Mutating an antibody Fv against a DUF7683 domain protein

The target was a DUF7683 domain-containing protein from Mycobacteriaceae.

Target sequence, possibly a single domain of the protein: MLSWWLQGFDRTTERLVQETHLPRLTVAAIRAILNVDDDIPVEPFDFDIPNLDAVRALAAYADEPAAIDETLIYQLGCYEAS

Starting antibody Fv, numbered sequentially along each chain: VH: QVQLQQSGPELVRPGASVKMSCKASGYTFGKEEMHWVKQRPGQALEWIGMIVIEWGYATLNQKFRGKATLNVDKSSNTAYMQLSSLTSEDSAVYYCARYFLLRLYWGQGTTLTVSS VL: DIQMTQSPASLSASVGETVTITCRASENINKFVTWYQQKQGKSPQLLVYNADILAEGVPSRFSGSGSGTQFSLKINSLQPEDFGGYFCQHKSPSYVTFGGGTKLEVK

Computed backbone of the complex, before any changes:
Amino acid sequence: MLSWWLQGFDRTTERLVQETHLPRLTVAAIRAILNVDDDIPVEPFDFDIPNLDAVRALAAYADEPAAIDETLIYQLGCYEAS
Amino acid sequence: QVQLQQSGPELVRPGASVKMSCKASGYTFGKEEMHWVKQRPGQALEWIGMIVIEWGYATLNQKFRGKATLNVDKSSNTAYMQLSSLTSEDSAVYYCARYFLLRLYWGQGTTLTVSS
Amino acid sequence: DIQMTQSPASLSASVGETVTITCRASENINKFVTWYQQKQGKSPQLLVYNADILAEGVPSRFSGSGSGTQFSLKINSLQPEDFGGYFCQHKSPSYVTFGGGTKLEVK
């Protein structure tokens, strides 16, 4: 089963250090927030998130509030739930 | 941490095809994107296309449609690029590069020489 | 697709000088610009990513700046090892664009 995750990575180590499930996120919201053209599939990509406003907009689709750490690089990805 | 090993240099005749490989090793998190880049001597880098190894999803620069074909062997984490209908304009160094977290990690390059 | 216009194409400078290389994007790309150094016959080496974050191990005389459509790489107090090629990169989800490159030569 595929689900959407907001993932924060340490800039230096490149390790995943923060992960937030986004169960209410829709493809339409992704395209609007990240400005993704309709002819590009969203599931294959890890999207680099351009600014903190976009990170906050995506984080609103989480069930639990997520702390946003300005020192991390954030990506949005579609992954198999385990 | 990620290391990319590209196949050796190629010397081929015009009109032939060639297939190059790029083997990735090391730990990665997320979907691995493998990009291919052309550089003729003394010239700028030119993006050919990319493939997501986990999904097999590929996209090409329009300039290289019909010229380049990208494939992947998921079991060996190896990406392949085939170039067809070779001409002298295809003589270049070809790089594979893995994209992760806003940066490309580059292979050592494969030199292709197309000569009559 | 977004175009990256890099200038100058070539630049002559002496050791100890300060130089600036620029890239202009054809539309707003936020801070999604990465800078590389490329010595002749070698693979590119990362300098700066996300417009202004210096990569690990890169000397502090290198710096990047900009957002939106205008981006710069600055090299303070050039050292002999700094001569070579430089280029910017932008990546979107489905493609990559490189600047035309700058050849930095010793005067």

Every structure and every effect on binding described here was computed, and none was measured in an experiment.

1. The first round tried heavy L101N+R103Y. Heavy L101 lay against target F9, E14, I73 and Q75, and heavy R103 formed a salt bridge with target E14. Predicted binding was reduced, so the starting design remained the parent. The asparagine reached only target I73, while the tyrosine replaced the salt bridge with a hydrogen bond. Lost packing, lost charge pairing or both could have been responsible.

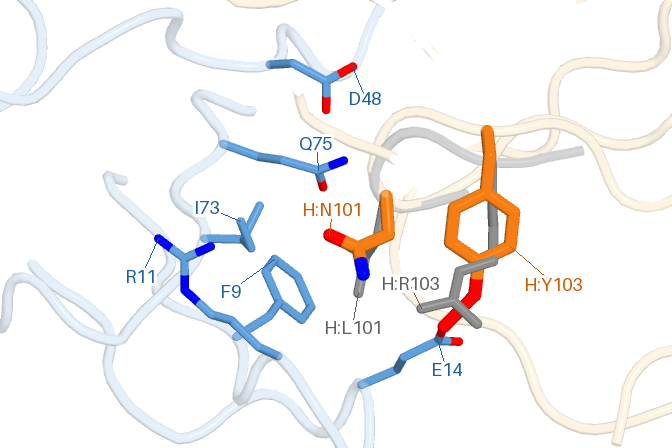
Heavy L101N+R103Y near target F9, E14, I73 and Q75, with old side chains in gray, new ones in orange and target residues in blue. Each close-up shows one of several predicted models, with close polar atoms joined by dashes; some don't hold up in repeat predictions, and the text doesn't count them.

2. Heavy L101Y put an aromatic ring in place of the leucine that touched target F9, E14, I73 and Q75. The mutation was predicted to destabilize the complex and was dropped. The tyrosine met target D48 and I73 instead, and neighboring heavy L102 lost its contact with target I73. The larger side chain probably could not settle where leucine had.

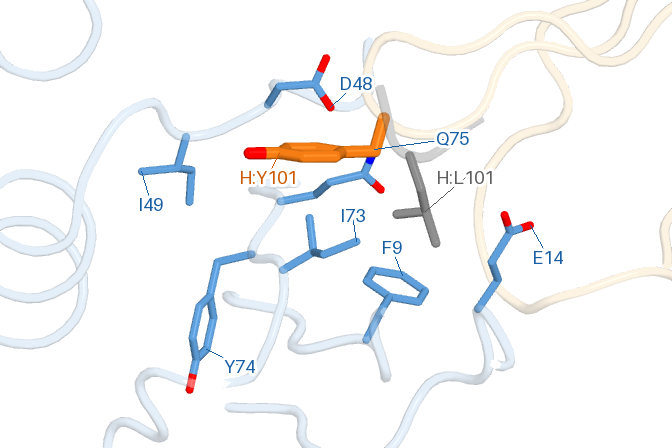
Heavy L101Y among target F9, E14, D48, I73 and Q75.

3. In light F32K+I53F, the original phenylalanine rested on target D48 and P50, and the isoleucine on target R11. Predicted binding was essentially unchanged, and the parent stayed. The lysine kept target P50 but formed no salt bridge with D48, and the new phenylalanine still met target R11. Gains elsewhere, including a hydrogen bond from light N30 to target N51, may have offset the lost packing.

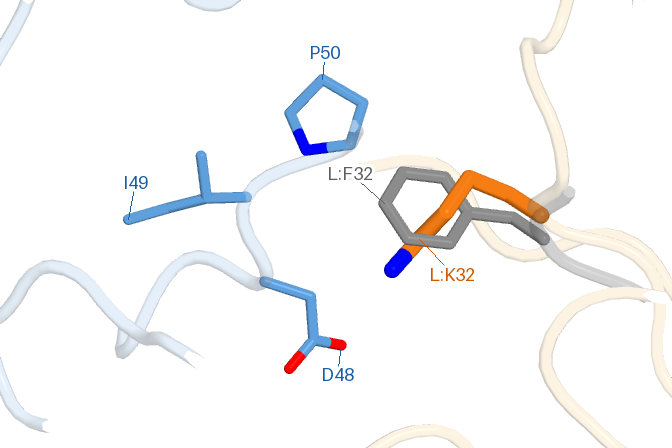
Light F32K beside target D48, I49 and P50.

4. Heavy L101N was then made alone, again replacing the leucine set among target F9, E14, I73 and Q75. It reduced predicted binding and was not kept. The asparagine touched only target I73, which heavy L102 no longer reached. This mutation was therefore costly even with heavy R103 in place, probably because a polar amide could not supply leucine's hydrophobic packing.

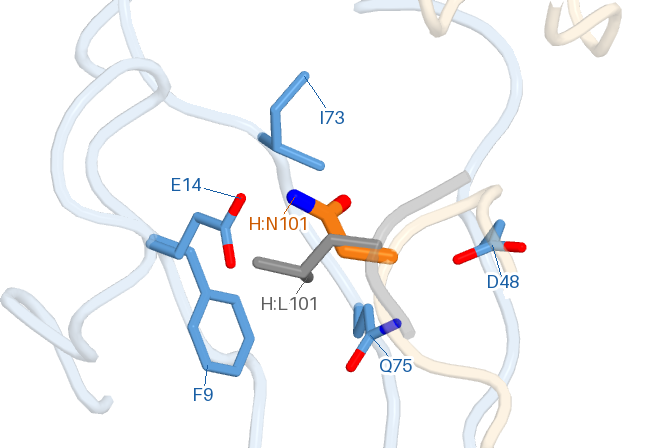
Heavy L101N with target F9, E14, I73 and Q75.

5. Heavy L101A+Y105D shortened that same leucine and replaced a tyrosine hydrogen-bonded to target E14. The pair was predicted to destabilize the complex, and the parent was retained. Alanine kept only the contact with target I73, and the aspartate put a negative charge near target E14. An unfilled space and charge repulsion were both plausible costs, though this round could not separate them.

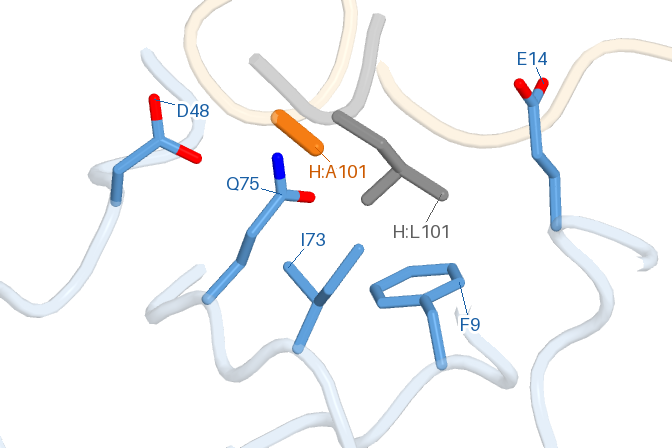
Heavy L101A near target F9, E14, I73 and Q75.

6. Heavy G30R+Y99R introduced two arginines. The glycine had only grazed target D46 and Y79, whereas the tyrosine lay against target D48 and hydrogen-bonded to it. Predicted binding was sharply reduced, and both mutations were discarded. The variant could not be placed reliably on the target, so there were no trustworthy contacts to explain the result. Nearby acidic residues were evidently not enough to make this pair favorable.

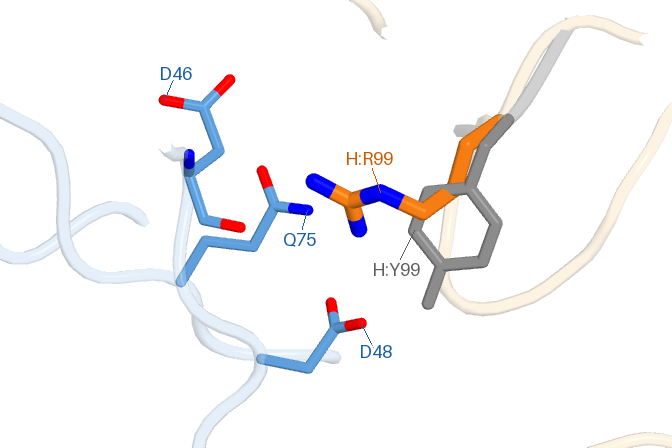
Heavy Y99R, with the variant overlaid on the parent's pose, near target D46, D48 and Q75.

7. Light Y49W enlarged a framework residue that touched target I73. Predicted binding stayed about level, and the mutation was not carried forward. Tryptophan reached both target R11 and I73, but heavy L102 lost its own contact with the latter. The gain and the loss may have cancelled.

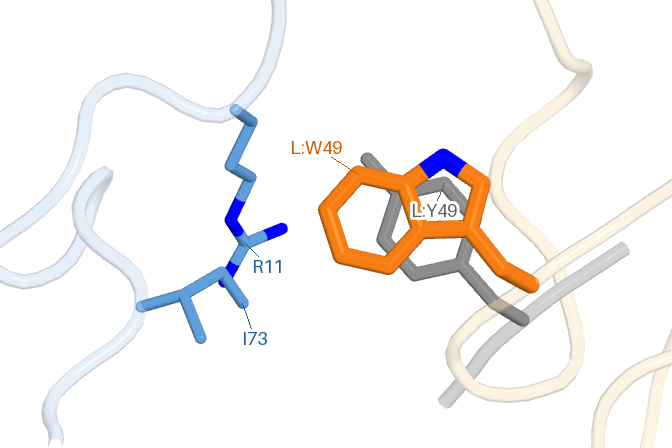
Light Y49W next to target R11 and I73.

8. Light S94G removed a CDR-L3 side chain that sat against target I40. The mutation was predicted to stabilize the complex, and this variant became the parent. The glycine only brushed target F45, but elsewhere heavy Y27 now lay against target E14 and hydrogen-bonded to its backbone. Glycine's small size or flexibility may have let the antibody seat differently, since the local contacts did not explain the gain.

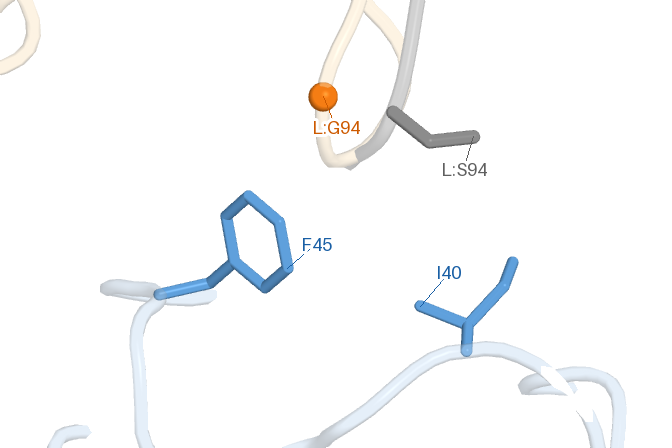
Light S94G with target I40 and F45.

9. Heavy M50W replaced a CDR-H2 methionine that, in the new parent, made only glancing contact with target F45. Predicted binding was greatly reduced, so methionine stayed. Tryptophan did press against target F45, but heavy Y27 lost its hold on target E14, and heavy L101 came away from target I73. The bulky ring may have made its own contact at the expense of the wider fit.

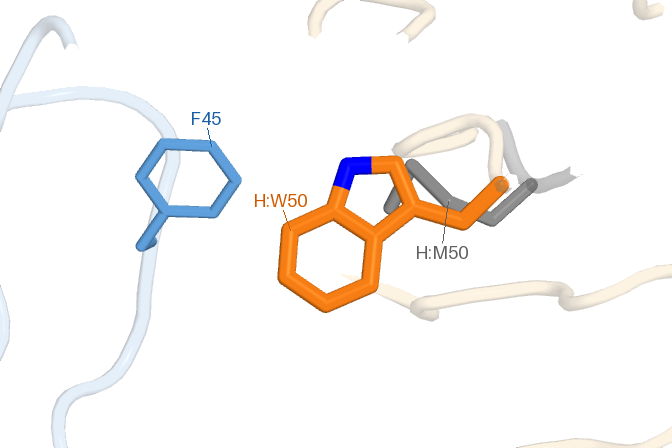
Heavy M50W beside target F45.

10. Heavy Y57L+Y99H changed two tyrosines, the first covering target P41, P44 and F45 and the second engaging target D48. Together they were predicted to destabilize the complex strongly, and neither was kept. Leucine no longer reached target P41, while histidine preserved the hydrogen bond to target D48 without the packing. Heavy Y27 and K31 each also lost a hydrogen bond to the target backbone. The smaller side chains probably covered the surface less well.

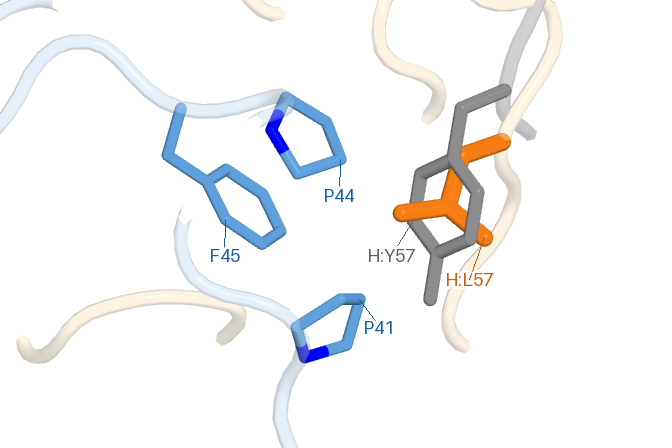
Heavy Y57L near target P41, P44 and F45.

11. Next came heavy E33L+Y99W, replacing a glutamate that leaned on target F45 and the tyrosine bonded to target D48. Predicted binding was reduced by a wide margin, leaving the parent in place. Leucine still touched target F45, and tryptophan hydrogen-bonded to target D48 but no longer lay against it. Heavy Y27 lost target E14, and heavy L101 lost target I73. Either mutation might have shifted the fit.

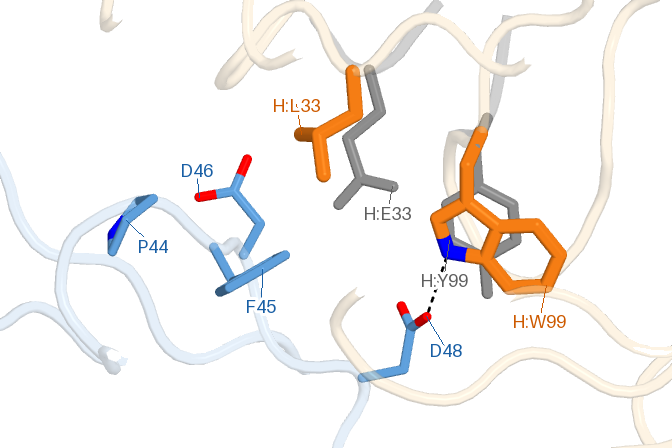
Heavy E33L+Y99W with target P44, F45, D46 and D48.

12. Heavy E54D shortened an acidic CDR-H2 residue that had no consistent contact with the target. The predicted effect was about neutral, and the parent stood. Aspartate found no steady partner either, which probably explained the indifference. Heavy Y27 lost its contacts with target E14 here too, so that loss alone seemed unlikely to account for the large drops in other rounds.

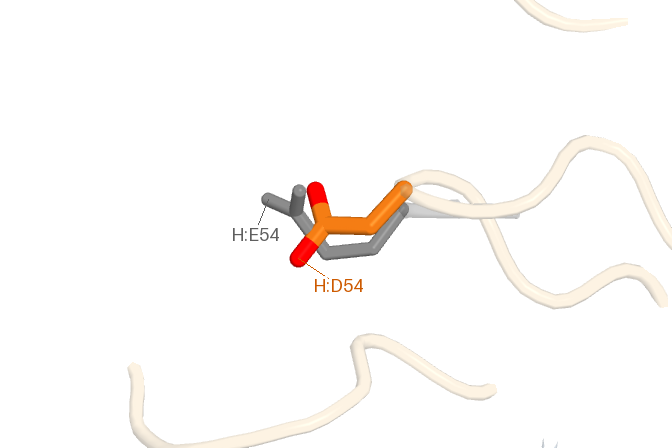
Heavy E54D, with no target residue close enough to draw.

13. Heavy F29Y added a hydroxyl to a CDR-H1 ring lying on target Q7, F9 and L16. Predicted binding was effectively unchanged, so phenylalanine was retained. Tyrosine held on to target F9 and L16 and exchanged packing against Q7 for a hydrogen bond. Such a bond may bring little net benefit when both partners must give up water to form it.

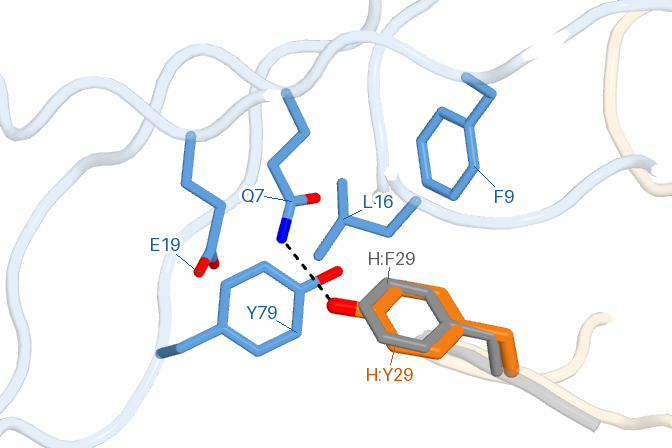
Heavy F29Y among target Q7, F9 and L16.

14. Heavy V52I + light I53L altered two aliphatic residues that only skimmed the target in the parent, at P44 and R11 respectively. Predicted binding was improved, and both joined light S94G in a new parent. Heavy I52 now sat against target P44 and F45, and light L53 against target R11. Modest changes in length and branching probably closed small gaps, although neither mutation was tested alone.

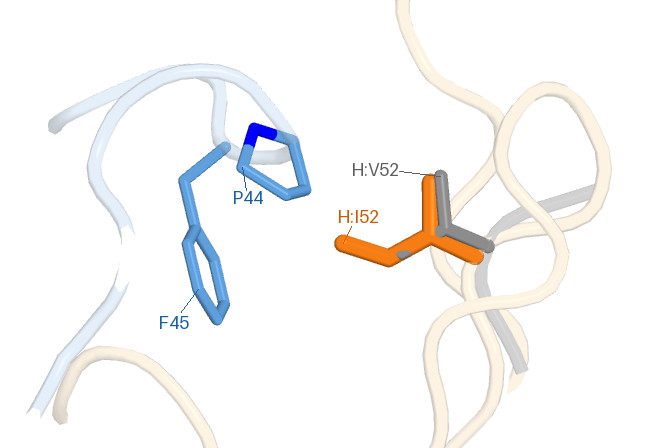
Heavy V52I beside target P44 and F45.

15. Heavy Y99H + light K91H changed two neighbors of target D48: the tyrosine that packed and hydrogen-bonded there, and a lysine at the edge of contact. Predicted binding was about the same, and the pair was not adopted. Heavy H99 kept the hydrogen bond, while light H91 remained marginal. This tolerance cast suspicion on heavy Y57L in round 10, though the different parent and partner mutation left that uncertain.

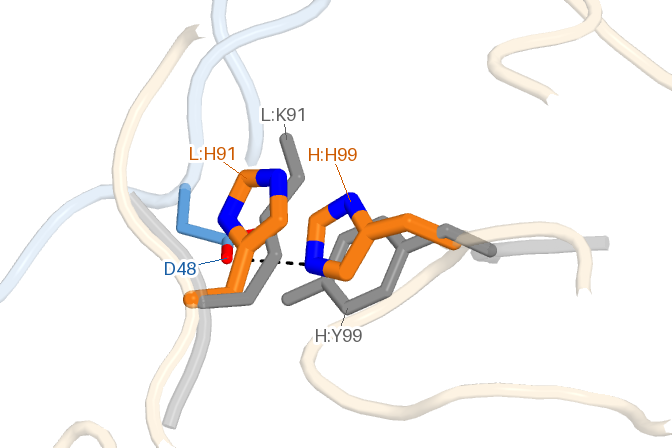
Heavy Y99H + light K91H around target D48.

16. Heavy L101F+L102Y made two CDR-H3 leucines aromatic. The first touched target F9, E14, I73 and Q75, and the second target D48 and I73. The pair was predicted to destabilize the complex severely and was rejected. Phenylalanine lost target Q75, while tyrosine kept both contacts and added a hydrogen bond to the backbone of target I49. Heavy Y27 and M50 lost target E14 and F45 respectively, suggesting that the added bulk disturbed the surrounding interface.

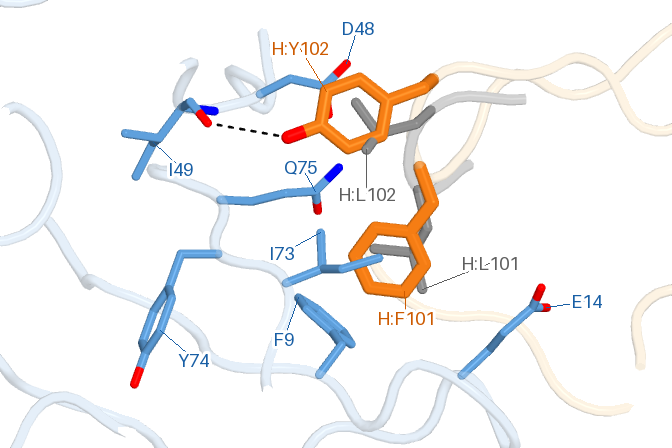
Heavy L101F+L102Y among target F9, E14, D48, I49, I73 and Q75.

The best design was the parent from round 14, carrying heavy V52I and light I53L+S94G. Its predicted binding was greatly improved over the start, and its interface was modelled with confidence.

Final sequence: VH: QVQLQQSGPELVRPGASVKMSCKASGYTFGKEEMHWVKQRPGQALEWIGMIIIEWGYATLNQKFRGKATLNVDKSSNTAYMQLSSLTSEDSAVYYCARYFLLRLYWGQGTTLTVSS VL: DIQMTQSPASLSASVGETVTITCRASENINKFVTWYQQKQGKSPQLLVYNADLLAEGVPSRFSGSGSGTQFSLKINSLQPEDFGGYFCQHKSPGYVTFGGGTKLEVK

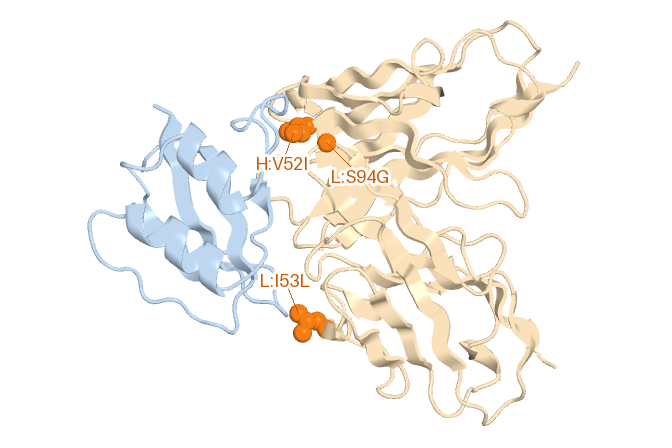
The final complex, with the target in pale blue, the antibody in pale orange and the side chains that differ from the start as orange spheres.

Against this target, the predictions favored leucine at heavy 101, spanning target F9, E14, I73 and Q75. Every variant that replaced it lost the contact with target Q75 and fared worse, although only asparagine and tyrosine were tested alone. Around it, the best design kept hydrophobic heavy F100 and L102, with heavy R103 and Y105 as polar partners for target E14. Target D48 took a hydrogen bond from heavy Y99, where histidine was tolerated in one pairing, and target F9 and L16 accepted phenylalanine or tyrosine at heavy 29.

Around target P44 and F45, the favored design offered the hydrophobic and aromatic side chains of heavy M50, I52, W55 and Y57. Heavy K31, which was never varied, added a salt bridge to target D46 and hydrogen bonds to the target backbone. On the light chain, the predictions favored glycine at 94 and, together with heavy I52, leucine at 53 against target R11.

The predictions argued against tryptophan at heavy 50 and against the heavy pairs G30R+Y99R, Y57L+Y99H, E33L+Y99W, L101A+Y105D and L101F+L102Y. Overall, they favored small adjustments of shape that left the central packing intact.